The target is a Cyanovirin-N domain-containing protein from Aspergillus.

Target sequence: MRRLLRLALAAVSLAGISIADNFTTTCNGYYLEDDHILHATCTAKNNVANQRQLDLNDCLANLDGQLALVGKGNAFATCIHGCGLCFLEGEKLTCSCRRSDMRSVTFNALDLDVIVMNQDGKLLCNL

Starting binder sequence: QTFEFTLPRSKIKESQFQELLKKLAKIIRKNPKIKDNKEFAEKVRKEFKKAVKEFLKEVKKKNDDDDDDEEEEYYSITFRNIVPNQ

All structures here are computed, as is every verdict on whether an edit strengthens, weakens or preserves binding; nothing is measured.

What does P84A do to the starting binder, our working design? Pro84 sits in a loop with no steady hold on the target.

Result: Predicted binding is unchanged. Ala84 makes no steady contact either, which probably explains the indifference. The edit is not kept.

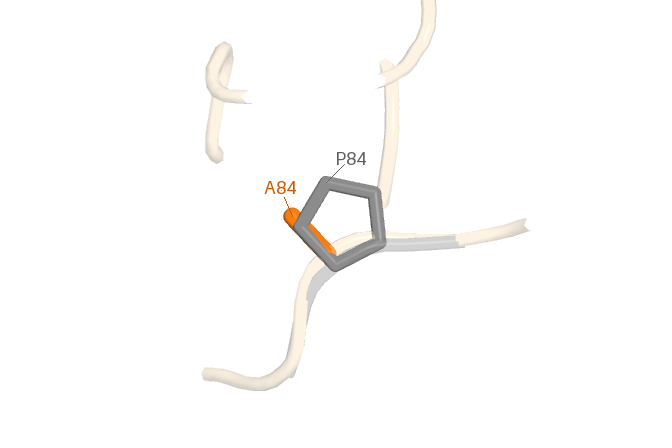
P84A, with no target residue near enough to draw; close-ups show old side chains gray, new ones orange and target residues blue. Dashes in these pictures mark polar contacts in a single prediction; some don't hold up in repeat predictions, and the text doesn't count them.

How does K22P/R29H/I77L/F79A fare? In the binder's first helix, Lys22 touches target Cys83 and Leu85, while Arg29 meets target Phe87 and hydrogen-bonds to the Gly84 backbone. In its second strand, Ile77 and Phe79 rest on target Phe107.

Result: Predicted binding is sharply reduced, with no reliable placement on the target. Proline may disrupt the helix and alanine may leave a cavity, but neither is tested alone.

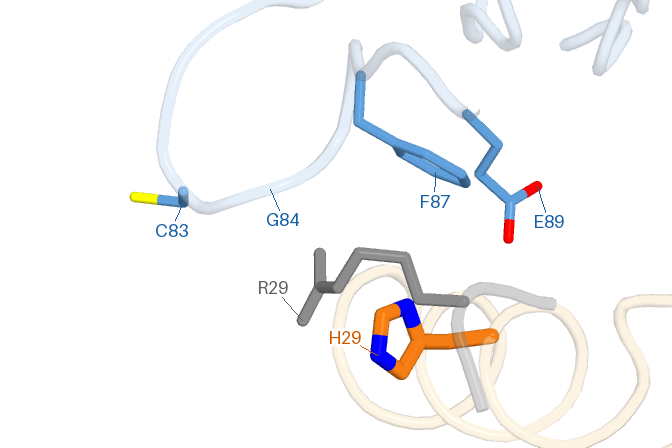
R29H, overlaid on the earlier pose, with target Cys83, Gly84, Phe87 and Glu89.

What about L21F? Leu21, in the first helix, lies against target Val105 and Phe107.

Result: This candidate is expected to be a much weaker binder, and its position is uncertain. The rigid ring probably cannot fit a space that suits leucine.

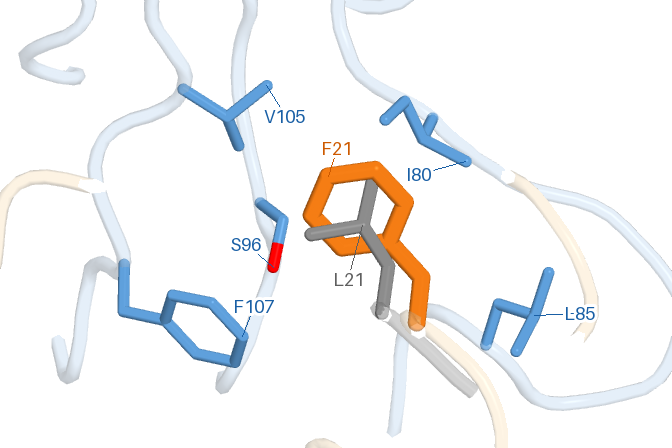
L21F with target Ile80, Leu85, Val105 and Phe107.

What happens with E14D/L24M/K35Y/S76V? Glu14 forms a salt bridge with target Arg98, Leu24 touches target Phe107, and Lys35 lies against the like-charged target Lys92. Ser76 bonds through the backbone with target Ser104 and Val105.

Result: The set is predicted to be neutral and is not kept. Asp14 loses the bridge, while Tyr35 touches target Lys92 and Ala109 and hydrogen-bonds to Thr94. Met24 and Val76 preserve the old contacts. Gains and losses may cancel.

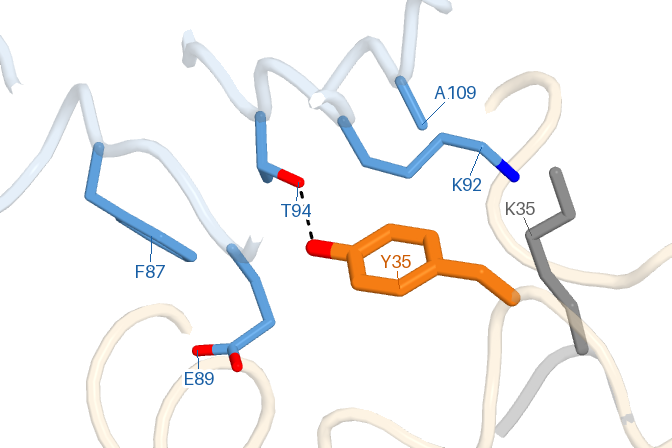
K35Y with target Lys92, Thr94 and Ala109.

What does R29K do where arginine touches target Phe87 and bonds to the Gly84 backbone?

Result: Predicted binding holds level, and Arg29 stays. Lysine retains the Phe87 contact without the hydrogen bond, suggesting that a long, flexible, positive side chain suffices.

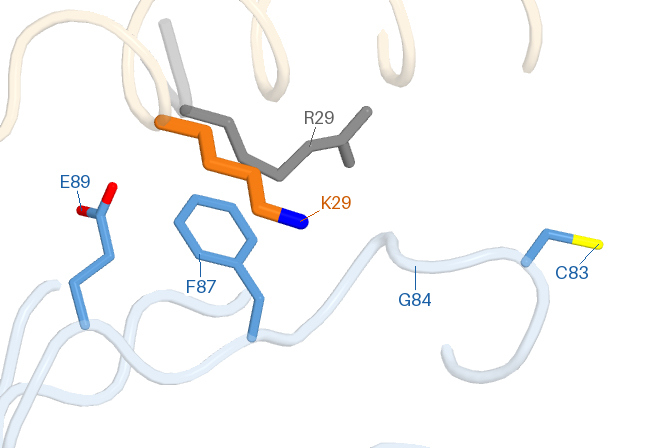
R29K with target Gly84, Phe87 and Glu89.

How does I82V play out? Ile82, in the second strand, touches target Phe107 and Ala109.

Result: The edit is predicted to be neutral and is set aside. Val82 pairs with the backbone of target Ala109 and Asp111 and touches Leu110, but binder Phe79 leaves target Phe107, perhaps offsetting the gain.

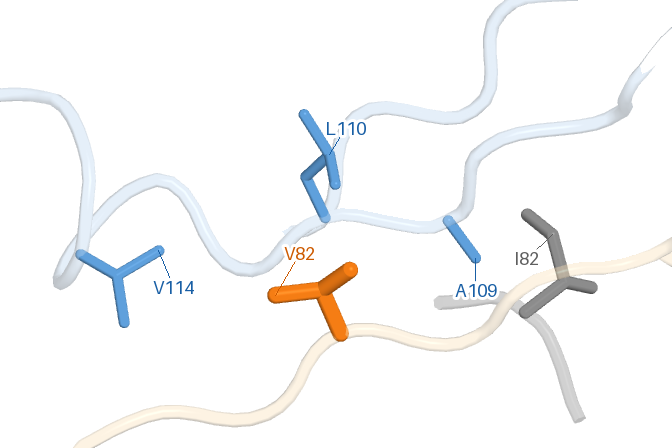
I82V, with the old binder overlaid on the new pose, beside target Ala109, Leu110 and Val114.

What should we expect from F17R/L21V/L24M/Y75I? Binder Phe17, Leu21 and Leu24 cover target Val105 and Phe107, and Tyr75 leans on target Arg103.

Result: The combination is predicted to be strongly deleterious, leaving no dependable model of the complex. Adding charge at 17 and shrinking 21 could both spoil the hydrophobic face.

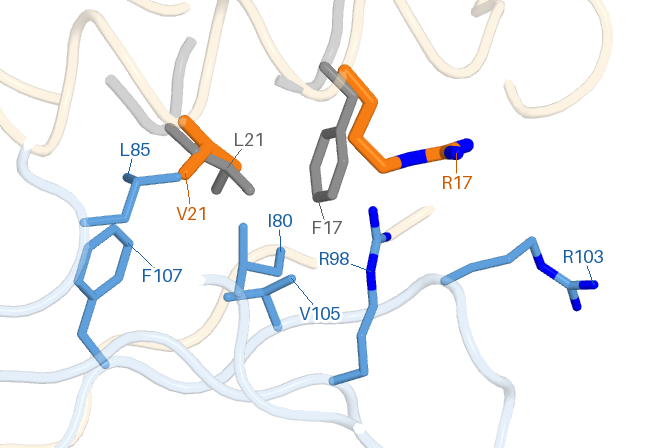
L21V and F17R, overlaid on the earlier pose, with target Arg98, Arg103, Val105 and Phe107.

And F17I/L21Y/S76N/F79I? Binder Phe17, Leu21 and Phe79 share the target's Val105 and Phe107 patch, while Ser76 bonds along its strand at Ser104 and Val105.

Result: Predicted binding falls steeply, and the binder has no clear position. Tyr21 may crowd the interface as phenylalanine seems to, though the other edits could contribute.

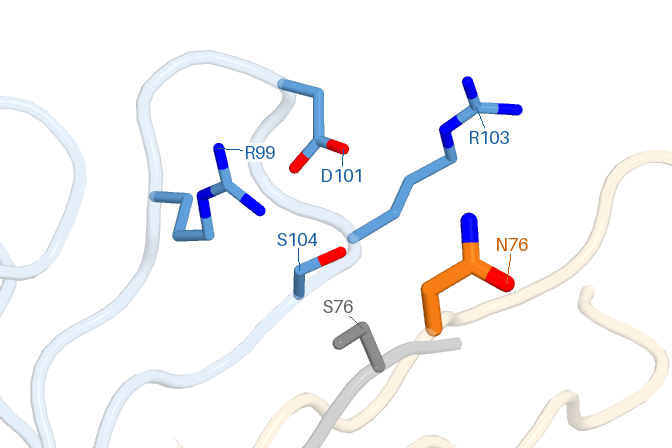
S76N with target Arg99, Asp101, Arg103 and Ser104.

Where does E14Y/F17D/R29M/R80L lead? Glu14 pairs with target Arg98, Phe17 touches target Val105, and Arg29 meets target Gly84 and Phe87. Arg80 touches target Gln66 and bonds to the Phe107 and Ala109 backbone.

Result: A much weaker binder is expected, with no trustworthy arrangement to inspect. Aspartate facing hydrophobic target Val105 is one plausible cause.

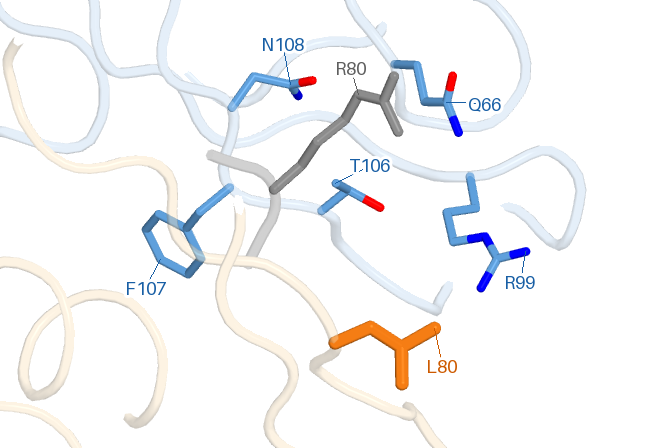
R80L, overlaid on the earlier pose, with target Gln66, Thr106, Phe107 and Asn108.

What comes of L21F/E73Q/I77L/T78S? Leu21 and Ile77 both touch target Phe107, and Glu73 forms a salt bridge with target Arg103. Thr78 pairs with the target's strand and touches its Thr106.

Result: Predicted binding is greatly reduced, and the placement is unreliable. L21F does this alone, so we learn little about its companions.

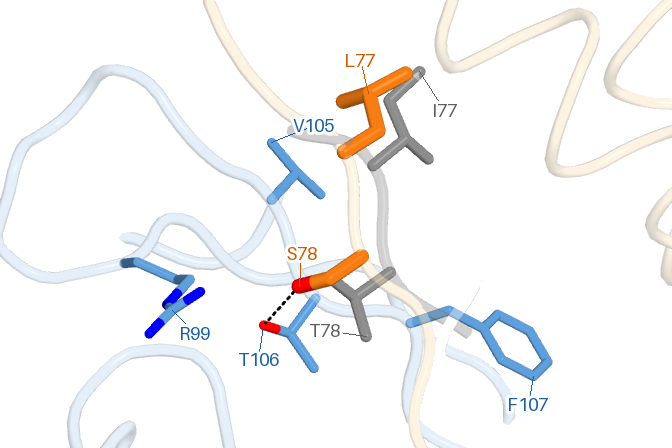
T78S and I77L with target Val105, Thr106 and Phe107.

How about E14T/F17I/K35R/I82Q? Binder Glu14 meets target Arg98, Phe17 meets Val105, Lys35 meets Lys92, and Ile82 meets Phe107 and Ala109.

Result: These edits are predicted to be highly deleterious. Gln82 bonds to the backbone of target Leu67 and Ala109, but Thr14 and Ile17 have no steady contact, and Arg35 still faces a positive charge. The helix may have lost its grip at one end.

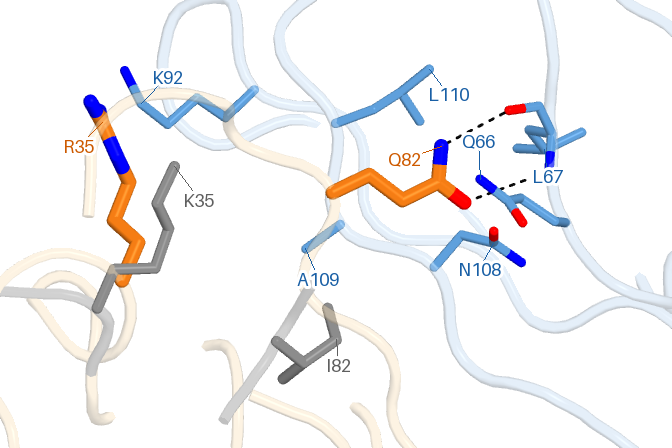
I82Q and K35R, with the old binder overlaid on the new pose, beside target Gln66, Leu67, Lys92 and Ala109.

What does R29Y do at the helix position beside target Gly84 and Phe87?

Result: Predicted binding drops heavily, and no convincing complex emerges. Since lysine is tolerated, the trouble is probably the stiff ring or the missing charge, rather than the lost hydrogen bond.

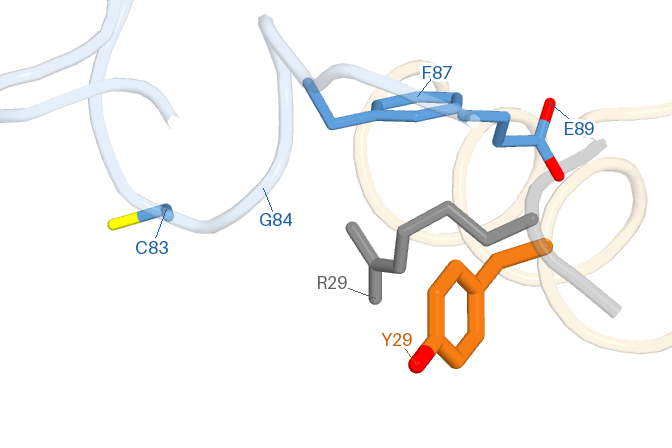
R29Y, overlaid on the earlier pose, with target Gly84, Phe87 and Glu89.

What follows from P32S? Pro32, late in the first helix, only grazes target Glu89.

Result: Predicted binding is improved, and this becomes the working design. Ser32 settles against target Glu89, binder Arg29 trades its Gly84 bond for a salt bridge with that glutamate, and binder Phe40 reaches target Lys92. Removing proline may let the helix seat more closely.

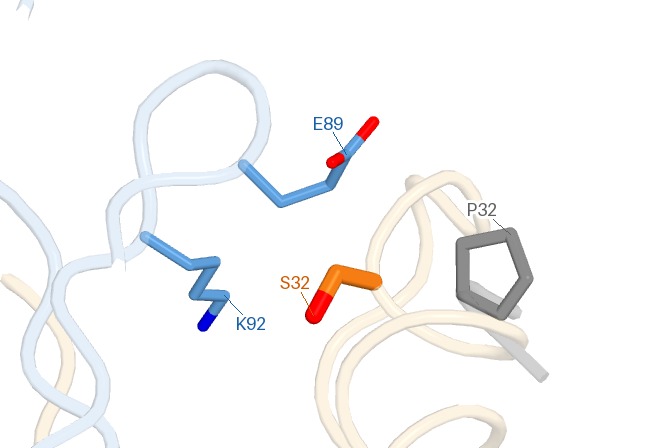
P32S with target Glu89 and Lys92.

What about R9Y? Arg9, in a loop, rests against the like-charged target Arg103.

Result: A far weaker binder is expected. Tyr9 still touches target Arg103, but the binder shifts: its Leu21 leaves target Val105 and Phe107, and its Arg29 loses the salt bridge. The local contacts do not explain the shift.

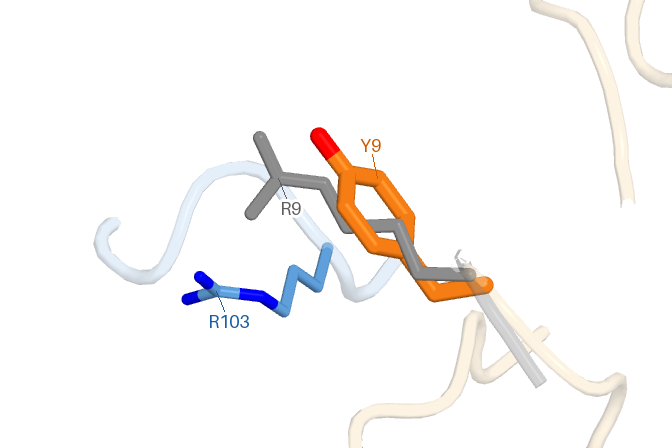
R9Y, with the old binder overlaid on the new pose, beside target Arg103.

How does S32K/T78F/R80I/I82V fare? Ser32 touches target Glu89. In the working design, Thr78, Arg80 and Ile82 pair with the target's backbone from Val105 to Asp111, and Arg80 also bonds to target Leu67 and Asn108.

Result: Predicted binding is severely reduced, and the binder moves. Lys32 touches target Phe87 and Glu89, but Phe78 and Val82 merely brush the target, and Ile80 keeps only its Phe107 backbone pairing. The unzipped strand probably accounts for much of the loss.

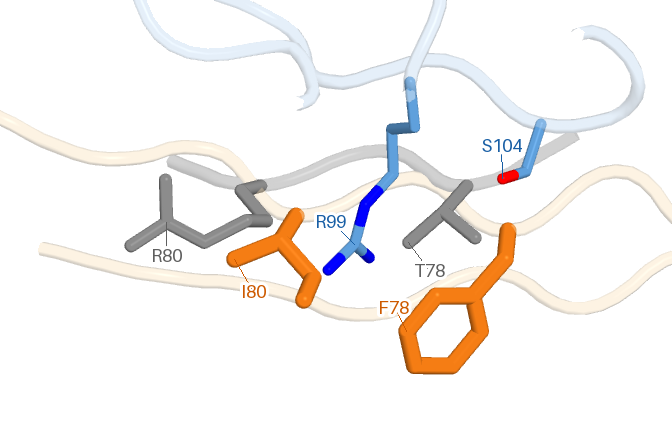
R80I and T78F, with the old binder overlaid on the new pose, beside target Arg99 and Ser104.

What happens with K22I/R80Y/I82V/P84A? Lys22 now only skims target Cys83 and Leu85. Arg80 and Ile82 line the target's strand, with side chains near its Gln66 and Leu110, and Pro84 now touches target Asp111 and Val114.

Result: The set is predicted to be beneficial and joins P32S in the working design. Ile22 rests on target Cys83, Tyr80 touches target Gln66 and Leu110, and Ala84 gains a backbone hydrogen bond to target Asp111. The strand pairing survives at 80 and 82. Added hydrophobic contact may help, but no edit can take sole credit; I82V and P84A were each neutral on the starting binder.

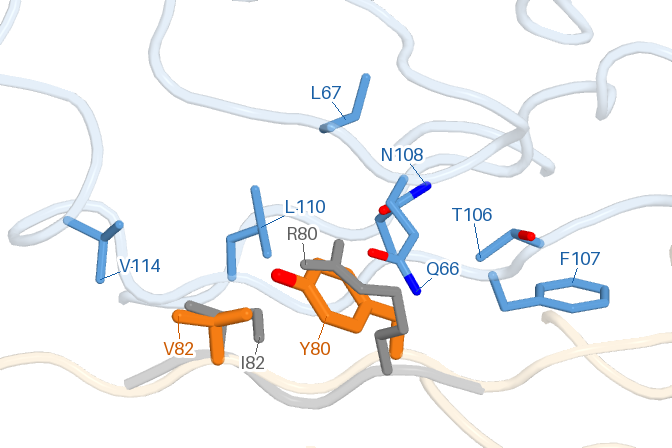
R80Y and I82V with target Gln66, Phe107, Leu110 and Val114.

What does K46E do? Lys46, in the second helix, has no steady target contact.

Result: Predicted binding is unchanged, and Lys46 stays. Glu46 is equally uninvolved, so the charge reversal probably goes unfelt.

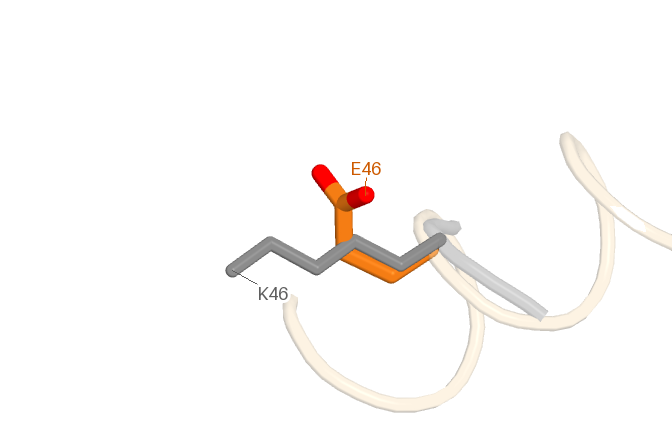
K46E, with no target residue near enough to draw.

And F17H/I22L/A25S/V83I? Along the helix, Phe17, Ile22 and Ala25 touch target Val105, Cys83 and Leu85 respectively, while loop residue Val83 touches target Asp111.

Result: This candidate is expected to be a weaker binder and is dropped. Leu22 covers target Cys83 and Leu85, but His17 turns to target Arg103, Ser25 bonds to the target Gly84 backbone, and Ile83 makes only glancing contact. Binder Ala84 also loses its hydrogen bond. Trading hydrophobic contacts for polar ones may be the cost.

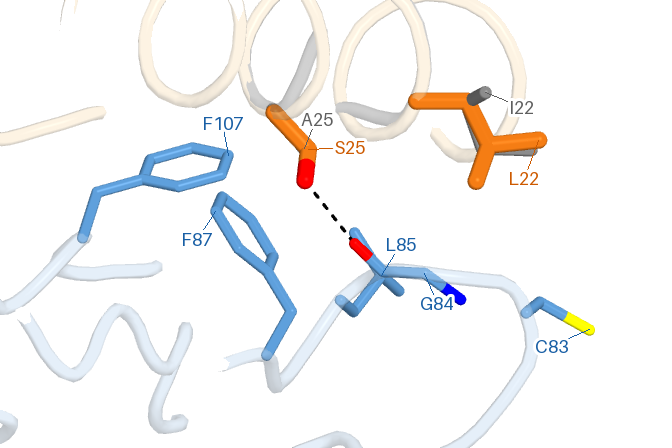
A25S and I22L with target Cys83, Gly84, Leu85 and Phe87.

The best design overall carries K22I/P32S/R80Y/I82V/P84A. It is predicted to bind far better than the start, with a confidently modelled interface.

Final sequence: QTFEFTLPRSKIKESQFQELLIKLAKIIRKNSKIKDNKEFAEKVRKEFKKAVKEFLKEVKKKNDDDDDDEEEEYYSITFYNVVANQ

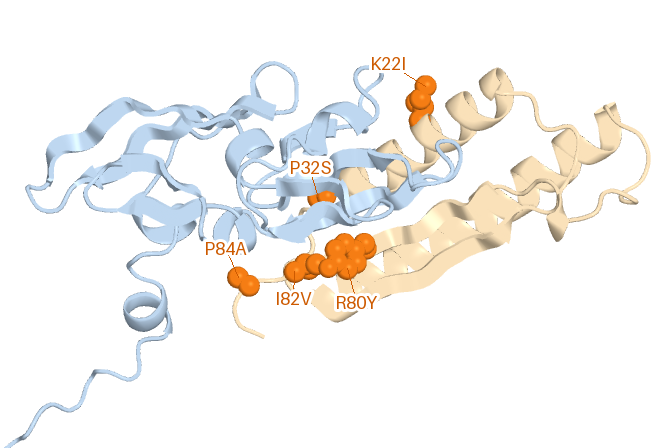
The final complex, target pale blue and binder pale orange, with side chains that differ from the start as orange spheres.

What, then, does this target want? The predictions favor a binder strand, residues 76 to 82, paired with the target's backbone from Ser104 to Asp111. Tyr80 and Val82 cover target Leu110, and Ala84 extends the contact.

They also favor a hydrophobic helix face over target Val105, Phe107, Phe87, Leu85 and Cys83, supplied by Phe17, Leu21, Ile22, Leu24, Ala25 and Ile28. Leucine suits 21, and every candidate replacing Phe17 does worse, though always with other edits. Facing target Glu89, the preference is serine over proline at 32 and a flexible positive residue at 29.

The predictions argue against rings at 21 and 29, tyrosine at 9, and combinations that make the helix face more polar or loosen the paired strand.